The target was bacterial dihydrofolate reductase.

Target sequence: MPVNLIAAMSLNRVIGKDNKIPWKIPGEQKLFQRITEGHSIVMGRKTFESIGHPLPGRTNIVLSNRKGYSIPGCFVINHFSAVMNDAEKKNIFIIGGEKIFELFLPYADQLYLSIIQKEFEGDAYFPAFSTDDFQVLNEEQVDAMIPYRFIHFKRIRTDCVDG

Starting minibinder sequence: MFSKFPPRDVRRFAIEVMYELFDYARNTKDPEERAEYENLLRLFDEFFLALLEDESPEEEFEELYKAVKNARNPEFVKKYASRLEELLRSQ

Predicted starting complex, target first:
């Protein structure tokens, strides 16, 4: 069962500043919705609070061990292994933030990255990874007011298994 | 609690151990070994989640350290106990 990471990030890997996305790019949200529709999305508490509501058409999972924390419309799960064992869905999309990407990146089979073709100042980053560990399955340059490059990576199985 | 180690390094250590335990538990054919690895994974999981919430993880760390020291698998104890003791000495 694949674990997928999906993120929009700057050239310098910024994914956030002050718990907000520092850019606004039309169409990028539609791509995110299209890729994640019908699947489970997994996020940390701070990311959920930044979004402010469950995203429709997806199973919303928030990873937190904060006592008494519950969110109408979401599943709050308090163990890493519970996320990995979500037997009701075949695909799990990790949507952030930085510490949650950091947690799941070592197991990630696929990455869906929108790389904004500009550097931004930020305080949250997508974890560094070696592109040599991944095969590019699809790549698209999208010409927008701020151009972005969408890349679909798949981990090279022999490197991951033999590791 | 771990003032000599950047918080990112403590998280990275926890993540590394969690993945090793997850792999051991999935690959062992011995139910007693599996149960031990799953319990240790749960304790490391709780420790990591305490770090995520910016909580003081002292109780979680103490419970996890005791479990590692008392693990039945001596190779596991040898591998991980000294790494955990290094974190304690940084206090």
């Amino acid at each position: 069962m694949p674990v997928n990471l999906i993120a929009a990030m700057s050239l310098n890997r910024v994914i956030g500043k002050d718990n907000k996305i520092p850019w606004k790019i039309p169409g990028e949200q539609k791509l995110f919705q299209r890729i994640t529709e019908g699947h489970s999305i997994v996020m940390g508490r701070k990311t959920f609070e930044s979004i402010g509501h469950p995203l429709p058409g997806r199973t919303n999972i928030v990873l937190s061990n904060r006592k008494g924390y519950s969110i109408p419309g979401c599943f709050v799960i308090n163990h890493f292994s519970a996320v990995m064992n979500d037997a009701e869905k075949k695909n799990i999309f990790i949507i952030g933030g930085e510490k949650i990407f950091e947690l799941f990146l070592p197991y990630a089979d696929q990455l869906y990255l929108s790389i904004i073709q500009k550097e931004f100042e930020g305080d949250a980053y997508f974890p560094a990874f070696s592109t040599d560990d991944f095969q590019v399955l699809n790549e698209e340059q999208v010409d927008a007011m701020i151009p972005y490059r969408f890349i679909h990576f798949k981990r090279i199985r022999t490197d991951c298994v033999d590791g | 609690m771990f003032s000599k180690f950047p918080p990112r390094d403590v998280r990275r250590f926890a993540i590394e151990v969690m993945y090793e335990l997850f792999d051991y538990a999935r690959n062992t054919k011995d139910p007693e070994e599996r149960a031990e690895y799953e319990n240790l994974l749960r304790l490391f999981d709780e420790f990591f989640l305490a770090l995520l919430e910016d909580e003081s993880p002292e109780e979680e760390f103490e419970e996890l350290y005791k479990a590692v020291k008392n693990a039945r698998n001596p190779e596991f104890v040898k591998k991980y106990a000294s790494r955990l003791e290094e974190l304690l000495r940084s206090q």

All structures and effects on binding described here were predicted by a model, and none was measured in the laboratory.

The first candidate combined Leu41Met and Phe48Val in the binder's second helix, and the model judged it far less likely to bind than the starting design. Leu41 had grazed the target's Ser81, and Phe48 had packed against its Leu103. The variant could not be placed reliably on the target. A short valine may have left Leu103 uncovered, although either swap could have been responsible. The starting design remained the baseline.

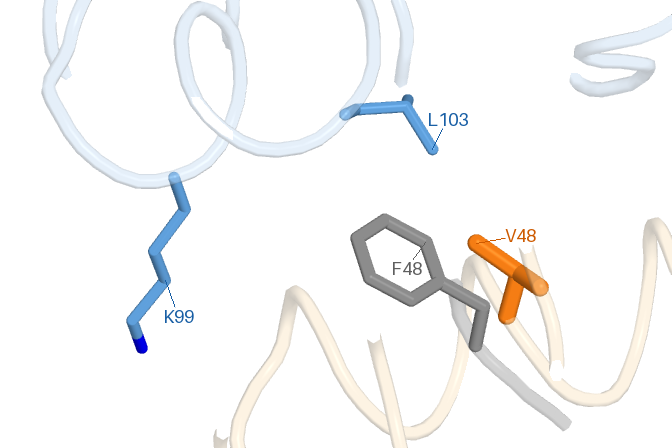
Phe48Val near the target's Lys99 and Leu103, with the old side chain in gray, the new one in orange and target residues in blue. The close-ups each come from a single predicted structure, whose polar contacts are dashed; a bond that most other predictions lack is treated as absent in the text.

Arg42Asp, also in the second helix, left the predicted likelihood of binding about the same and was not kept. The arginine had only brushed the target's His79, and the aspartate only brushed its Ser81, which may explain why reversing the charge mattered so little. Elsewhere, the binder's Asp23 gained a hydrogen bond to the target's Tyr107, without evident benefit.

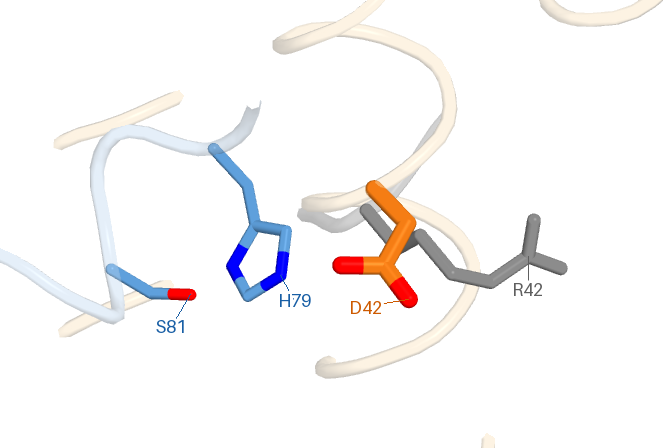
Arg42Asp beside the target's His79 and Ser81.

With Glu38Lys and Glu46Lys together in the second helix, the binder was more likely to bind, by the model. Position 38 had no steady contact with the target before or after. Glu46 had lightly touched the target's Asn65 and His79, whereas the lysine touched only Asn65. These contacts did not explain the gain, and neither swap could be credited alone. Both entered the baseline.

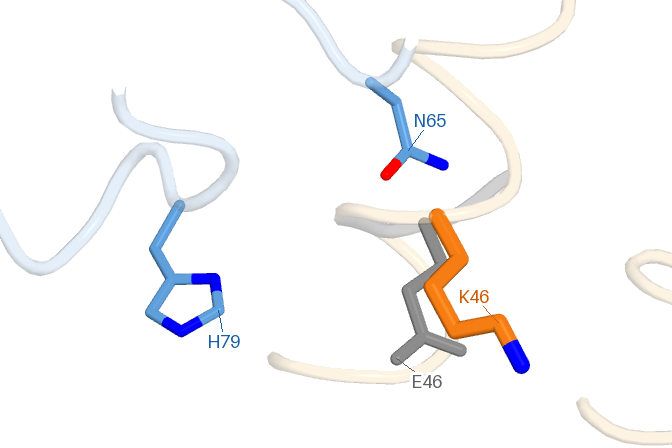
Glu46Lys near the target's Asn65 and His79.

Arg26Lys, in the first helix, made no real difference to predicted binding. Both side chains formed a salt bridge with the target's Glu88, suggesting that either positive group served here. The baseline kept its arginine.

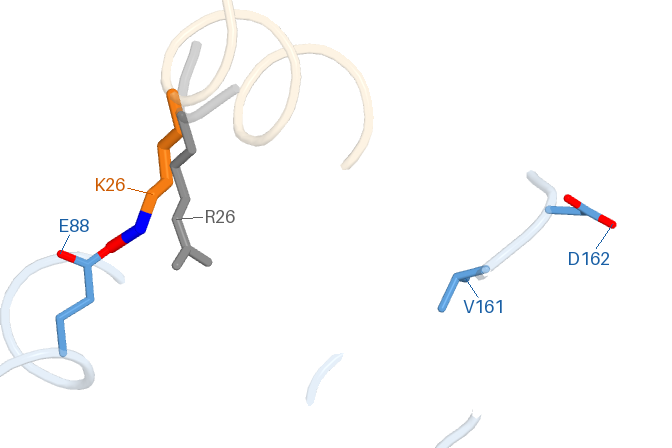
Arg26Lys with the target's Glu88, Val161 and Asp162.

The next candidate paired Arg11Glu in the first helix with Leu41Tyr in the second, and its modelled chance of binding fell sharply. Arg11 had formed a salt bridge with the target's Glu102 and packed against its Lys99, despite their like charges. Leu41, in this baseline, had rested on the target's Phe80. No dependable complex emerged. Charge repulsion at position 11 and crowding at position 41 were both plausible causes, and the pair was dropped.

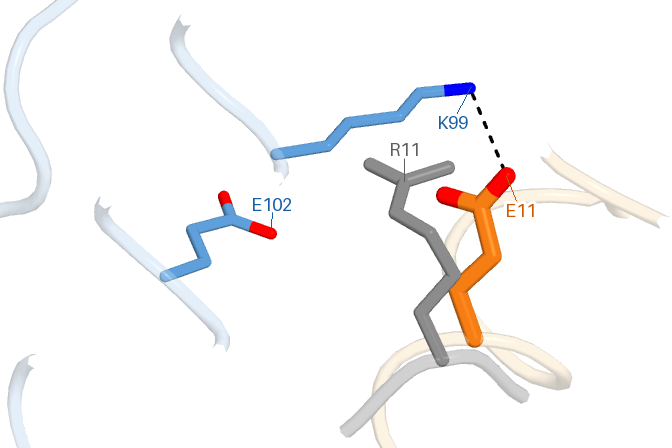
Arg11Glu near the target's Lys99 and Glu102.

Leu41Val with Lys46Arg, both in the second helix, was also far less likely to bind, by the model. Leu41 had packed on the target's Phe80 and Lys46 had grazed its Asn65, but neither replacement held a steady contact. Valine was perhaps too short to reach the aromatic ring, though the arginine's share of the loss was unknown. The baseline stood.

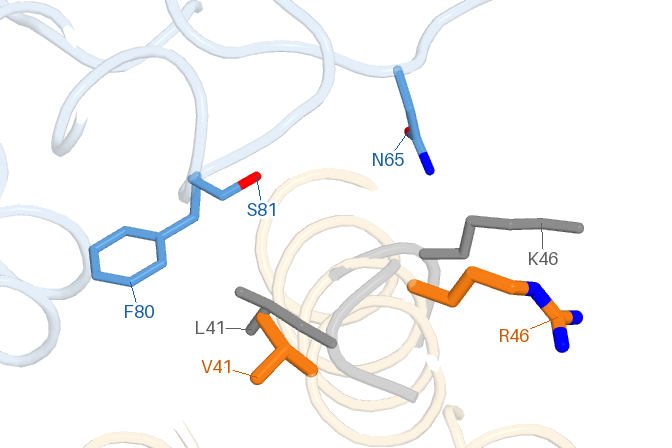
Leu41Val and Lys46Arg with the target's Asn65, Phe80 and Ser81.

Tyr19Leu, in the first helix, made binding much less likely in the model and was discarded. The tyrosine had packed against the target's Phe80, Met84, Pro106 and Tyr107 while hydrogen bonding to the backbone of its Leu103. Leucine retained Pro106 and Tyr107 and made a backbone hydrogen bond to the latter, but lost the rest. The binder's Phe22 also came away from Phe80. The site apparently rewarded both a broad ring and a hydroxyl group, and leucine offered neither.

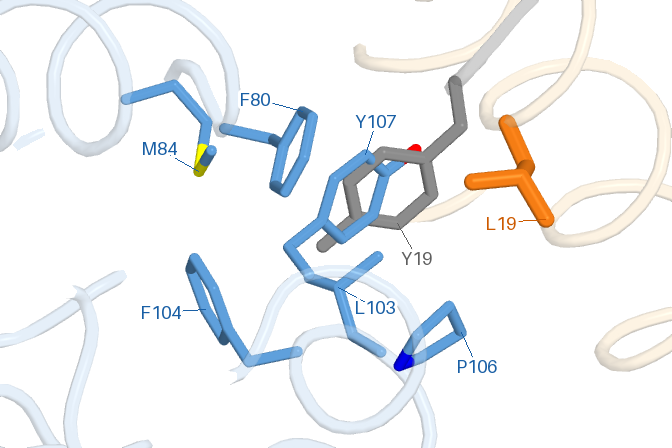
Tyr19Leu among the target's Phe80, Met84, Leu103, Phe104, Pro106 and Tyr107.

A candidate carrying Ile15Thr in the first helix and Leu43Gly in the second was predicted to be far less likely to bind. Ile15 had lain against the target's Glu102 and Leu103, whereas the smaller, more polar threonine met Pro106 instead. The binder's Arg11 left the target's Lys99 and its Tyr19 left Phe80, although its Asp45 gained a hydrogen bond to His79. Position 43 had no steady target contact in either form, but glycine could have weakened the helix. The two effects could not be separated, and neither swap was kept.

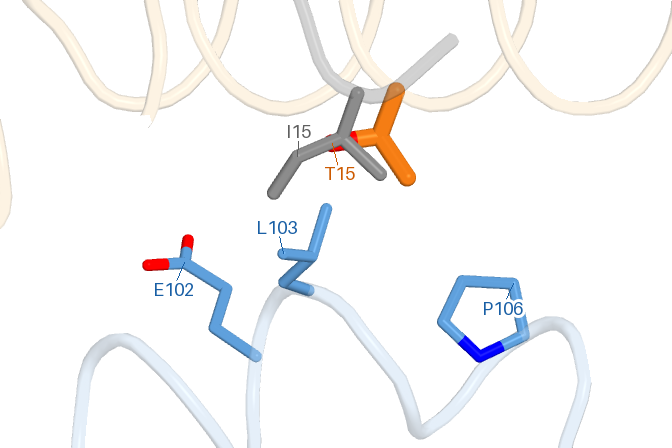
Ile15Thr near the target's Glu102, Leu103 and Pro106.

Arg11Glu on its own was far less likely to bind than the baseline, by the model. The salt bridge to the target's Glu102 and the packing on its Lys99 gave way to a complex with no trustworthy arrangement. This swap was therefore enough to account for the earlier loss alongside Leu41Tyr. A glutamate might have been expected to suit Lys99, but the pairing with Glu102 seemed to matter more. Arg11 stayed.

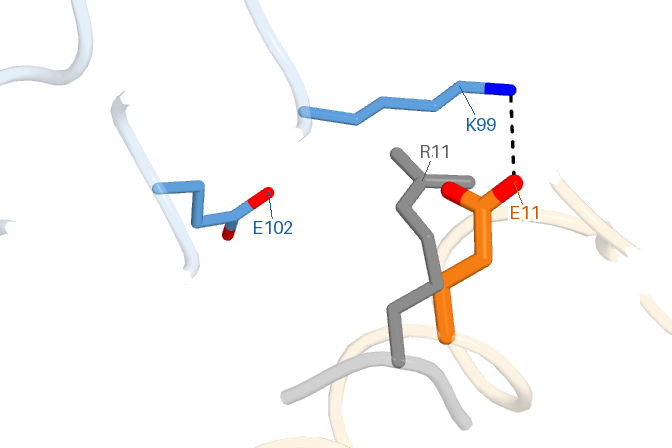
Arg11Glu alone, beside the target's Lys99 and Glu102.

Combining Arg8Lys in the first helix with Leu52Arg in the second greatly lowered the predicted likelihood of binding. Arg8 had formed another salt bridge to the target's Glu102, and Leu52 had packed on its Lys99 and Ile100. The model found no convincing placement for the variant. Lysine preserved the charge at position 8, so the long, positive arginine beside Lys99 and Ile100 was the stronger suspect, though it was not tested alone. The baseline was unchanged.

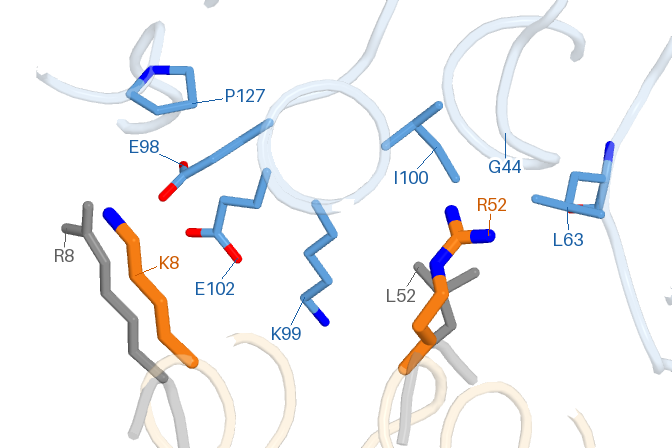
Leu52Arg and Arg8Lys, laid onto the earlier design's pose, near target residues including Leu63, Lys99, Ile100 and Glu102.

Asp23Ala, in the first helix, was more likely to bind, by the model, and became the new baseline. The aspartate had hydrogen bonded to the target's Tyr107, while alanine made no steady contact, so the contacts alone did not explain the improvement. Alanine favors helices more than aspartate does, and it may also have spared the cost of holding a charge beside a hydrophobic patch.

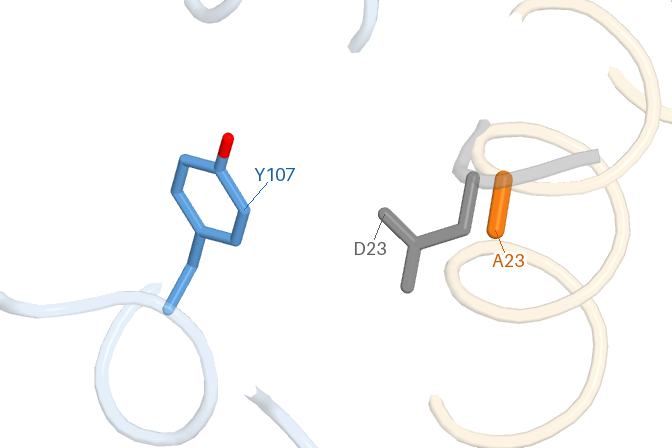
Asp23Ala near the target's Tyr107.

Asp45Glu, in the second helix, raised the modelled chance of binding and was carried forward. The aspartate had packed on the target's His79 and Phe80 and hydrogen bonded to the Phe80 backbone. Glutamate kept all of this and added hydrogen bonds to His79 and to both the side chain and backbone of Ser81. Its extra methylene probably brought the carboxylate within reach of these donors. The binder's Arg42 also settled against His79, while its Met18 lost contact with the target's Leu103.

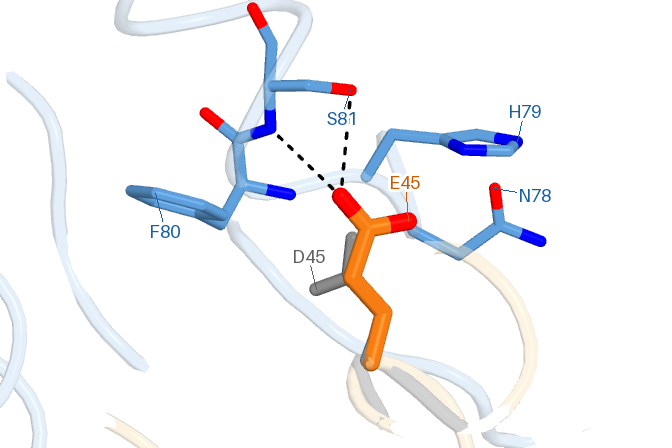
Asp45Glu with the target's Asn78, His79, Phe80 and Ser81.

The model found Arg8Trp, in the first helix, less likely to bind, and it was set aside. Tryptophan packed against the target's Glu102 but could not reproduce the arginine's salt bridge. The binder's Tyr19 gained packing on the target's Met84, yet this did not offset the change. A bulky, neutral ring seemed a poorer neighbor for the carboxylate than a flexible, positive side chain.

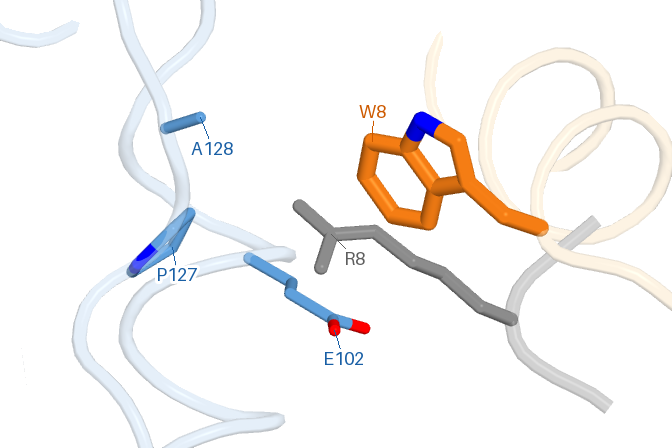
Arg8Trp near the target's Glu102, Pro127 and Ala128.

Ser3Thr was about as likely to bind as the baseline, by the model, and was not adopted. Neither residue, in the loop at the binder's amino terminus, made steady contact with the target.

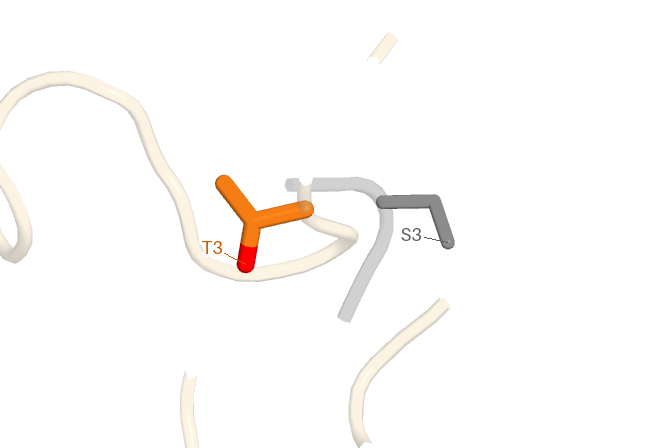
Ser3Thr, with the old binder laid onto the new pose and no target residue close enough to draw.

Glu16Pro in the first helix, together with Leu52Ala in the second, left predicted binding essentially level. Position 16 had no steady target contact either way. Alanine at 52 still packed on the target's Lys99 but no longer reached its Ile100. The binder's Met18, Tyr19 and Glu53 gained packing on the target's Leu103, Met84 and Ser64, respectively, while the salt bridges from binder Arg8 to target Glu102 and from binder Glu53 to target Arg66 disappeared. Gains and losses may have cancelled, and the baseline was retained.

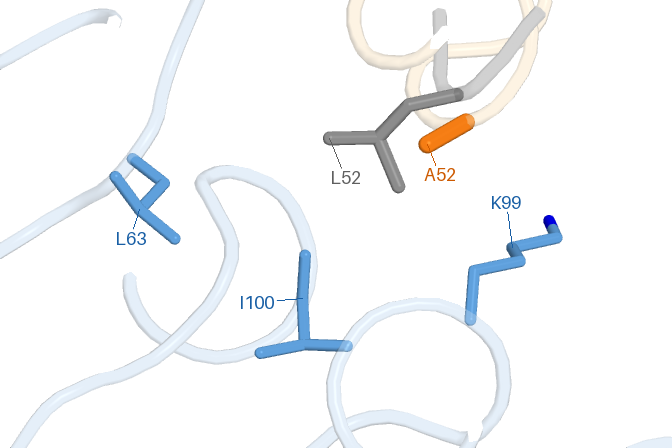
Leu52Ala near the target's Leu63, Lys99 and Ile100.

Phe22Ala in the first helix and Glu53Asp in the second gave a candidate that was less likely to bind, by the model. Phe22 had packed on the target's Ser81 and Met84, whereas alanine merely grazed its Asn85. Aspartate at 53 kept the salt bridge to the target's Arg45 and the hydrogen bond to Ser64, and added backbone hydrogen bonds with Arg45 and Asn65, but lost the bridge to Arg66. The binder's Arg26 also parted from the target's Glu88, and its Glu45 lost the hydrogen bond to His79. Either shortened side chain could have contributed, and both swaps were dropped.

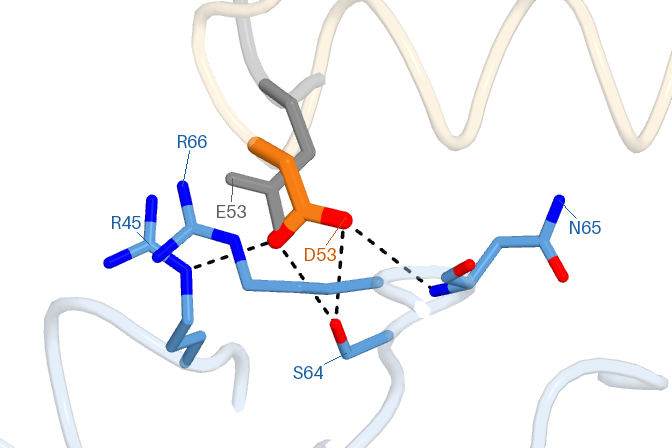
Glu53Asp among the target's Arg45, Ser64, Asn65 and Arg66.

Phe22Trp combined with Leu52Ala was predicted to be more likely to bind, and both swaps joined the baseline. Tryptophan kept the packing on the target's Ser81 and Met84 and extended it to Tyr107. Ala52 again touched only the target's Lys99. The binder's Met18, Tyr19 and Lys46 gained packing on the target's Leu103, Met84 and Asn65, respectively, while its Glu53 lost the bridge to Arg66. The larger ring offered a plausible explanation, but neither swap was tested singly.

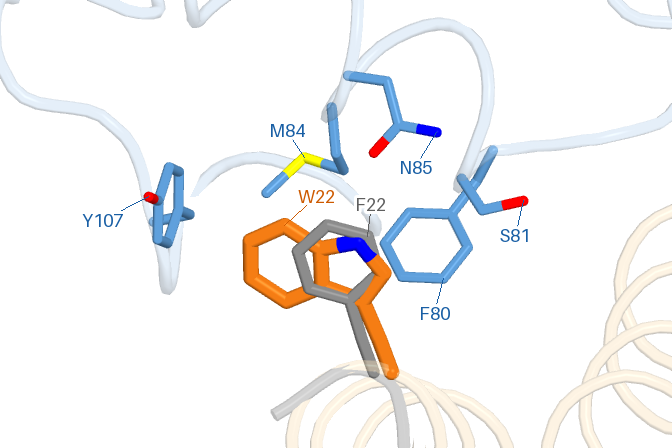
Phe22Trp with the target's Phe80, Ser81, Met84, Asn85 and Tyr107.

Val17Ala with Arg26Lys, both in the first helix, did not appreciably alter the modelled chance of binding. Position 17 had no steady target contact before or after, and lysine once more preserved the salt bridge to the target's Glu88. Neither swap was retained.

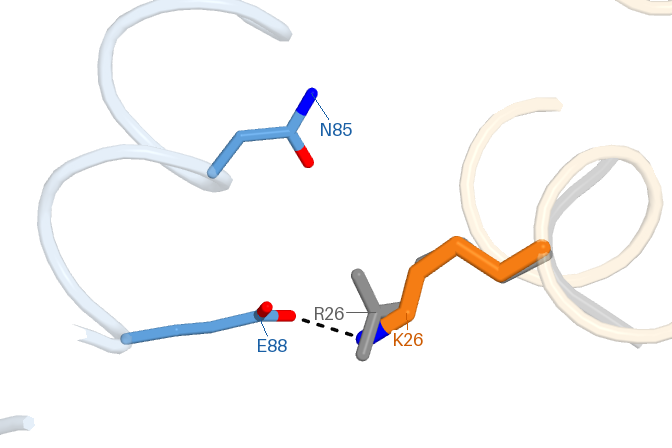
Arg26Lys near the target's Asn85 and Glu88.

The best design overall carried Phe22Trp, Asp23Ala, Glu38Lys, Asp45Glu, Glu46Lys and Leu52Ala. By the model, it was far more likely to bind than the starting design, and its interface was predicted with confidence.

Final minibinder sequence: MFSKFPPRDVRRFAIEVMYELWAYARNTKDPEERAEYKNLLRLFEKFFLALAEDESPEEEFEELYKAVKNARNPEFVKKYASRLEELLRSQ

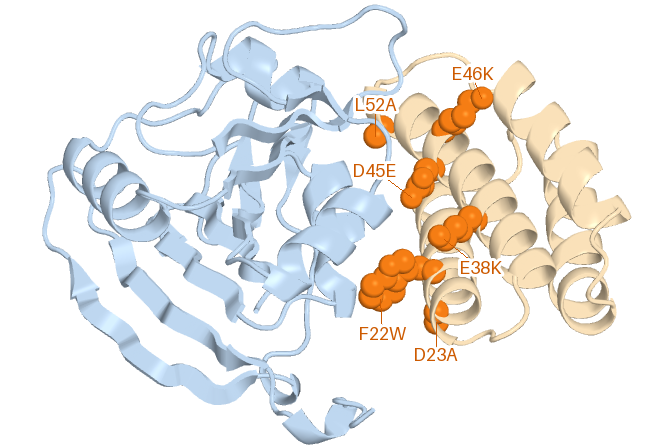
The whole final complex, with the target in pale blue, the binder in pale orange and side chains that differ from the start as orange spheres.

Against this target, the predictions favored a binder that covered the hydrophobic patch of Phe80, Met84, Leu103, Pro106 and Tyr107. The binder did so with tyrosine at 19 and a large aromatic ring at 22, supported by Ile15, Met18, Leu41 and Phe48, while its Leu49 lay against the target's Leu63 and Asn65. Around that center, the model favored arginines at binder positions 8 and 11 facing the target's Glu102, either arginine or lysine at 26 facing Glu88, and glutamate at 45 to hydrogen bond with the target's His79, Phe80 and Ser81. Acidic residues at binder positions 53 to 55 met the target's Arg45, Lys46, Arg66 and Lys99. Alanine was preferred to aspartate at binder position 23 and was accommodated at 52.

The clearest things to avoid in the binder, by the predictions, were a negative charge at 11, leucine in place of Tyr19 and tryptophan at 8. Smaller side chains at 15, 22, 48 or 53, replacement of Leu41 and arginine at 52 also accompanied predicted losses, although each was seen only alongside another swap.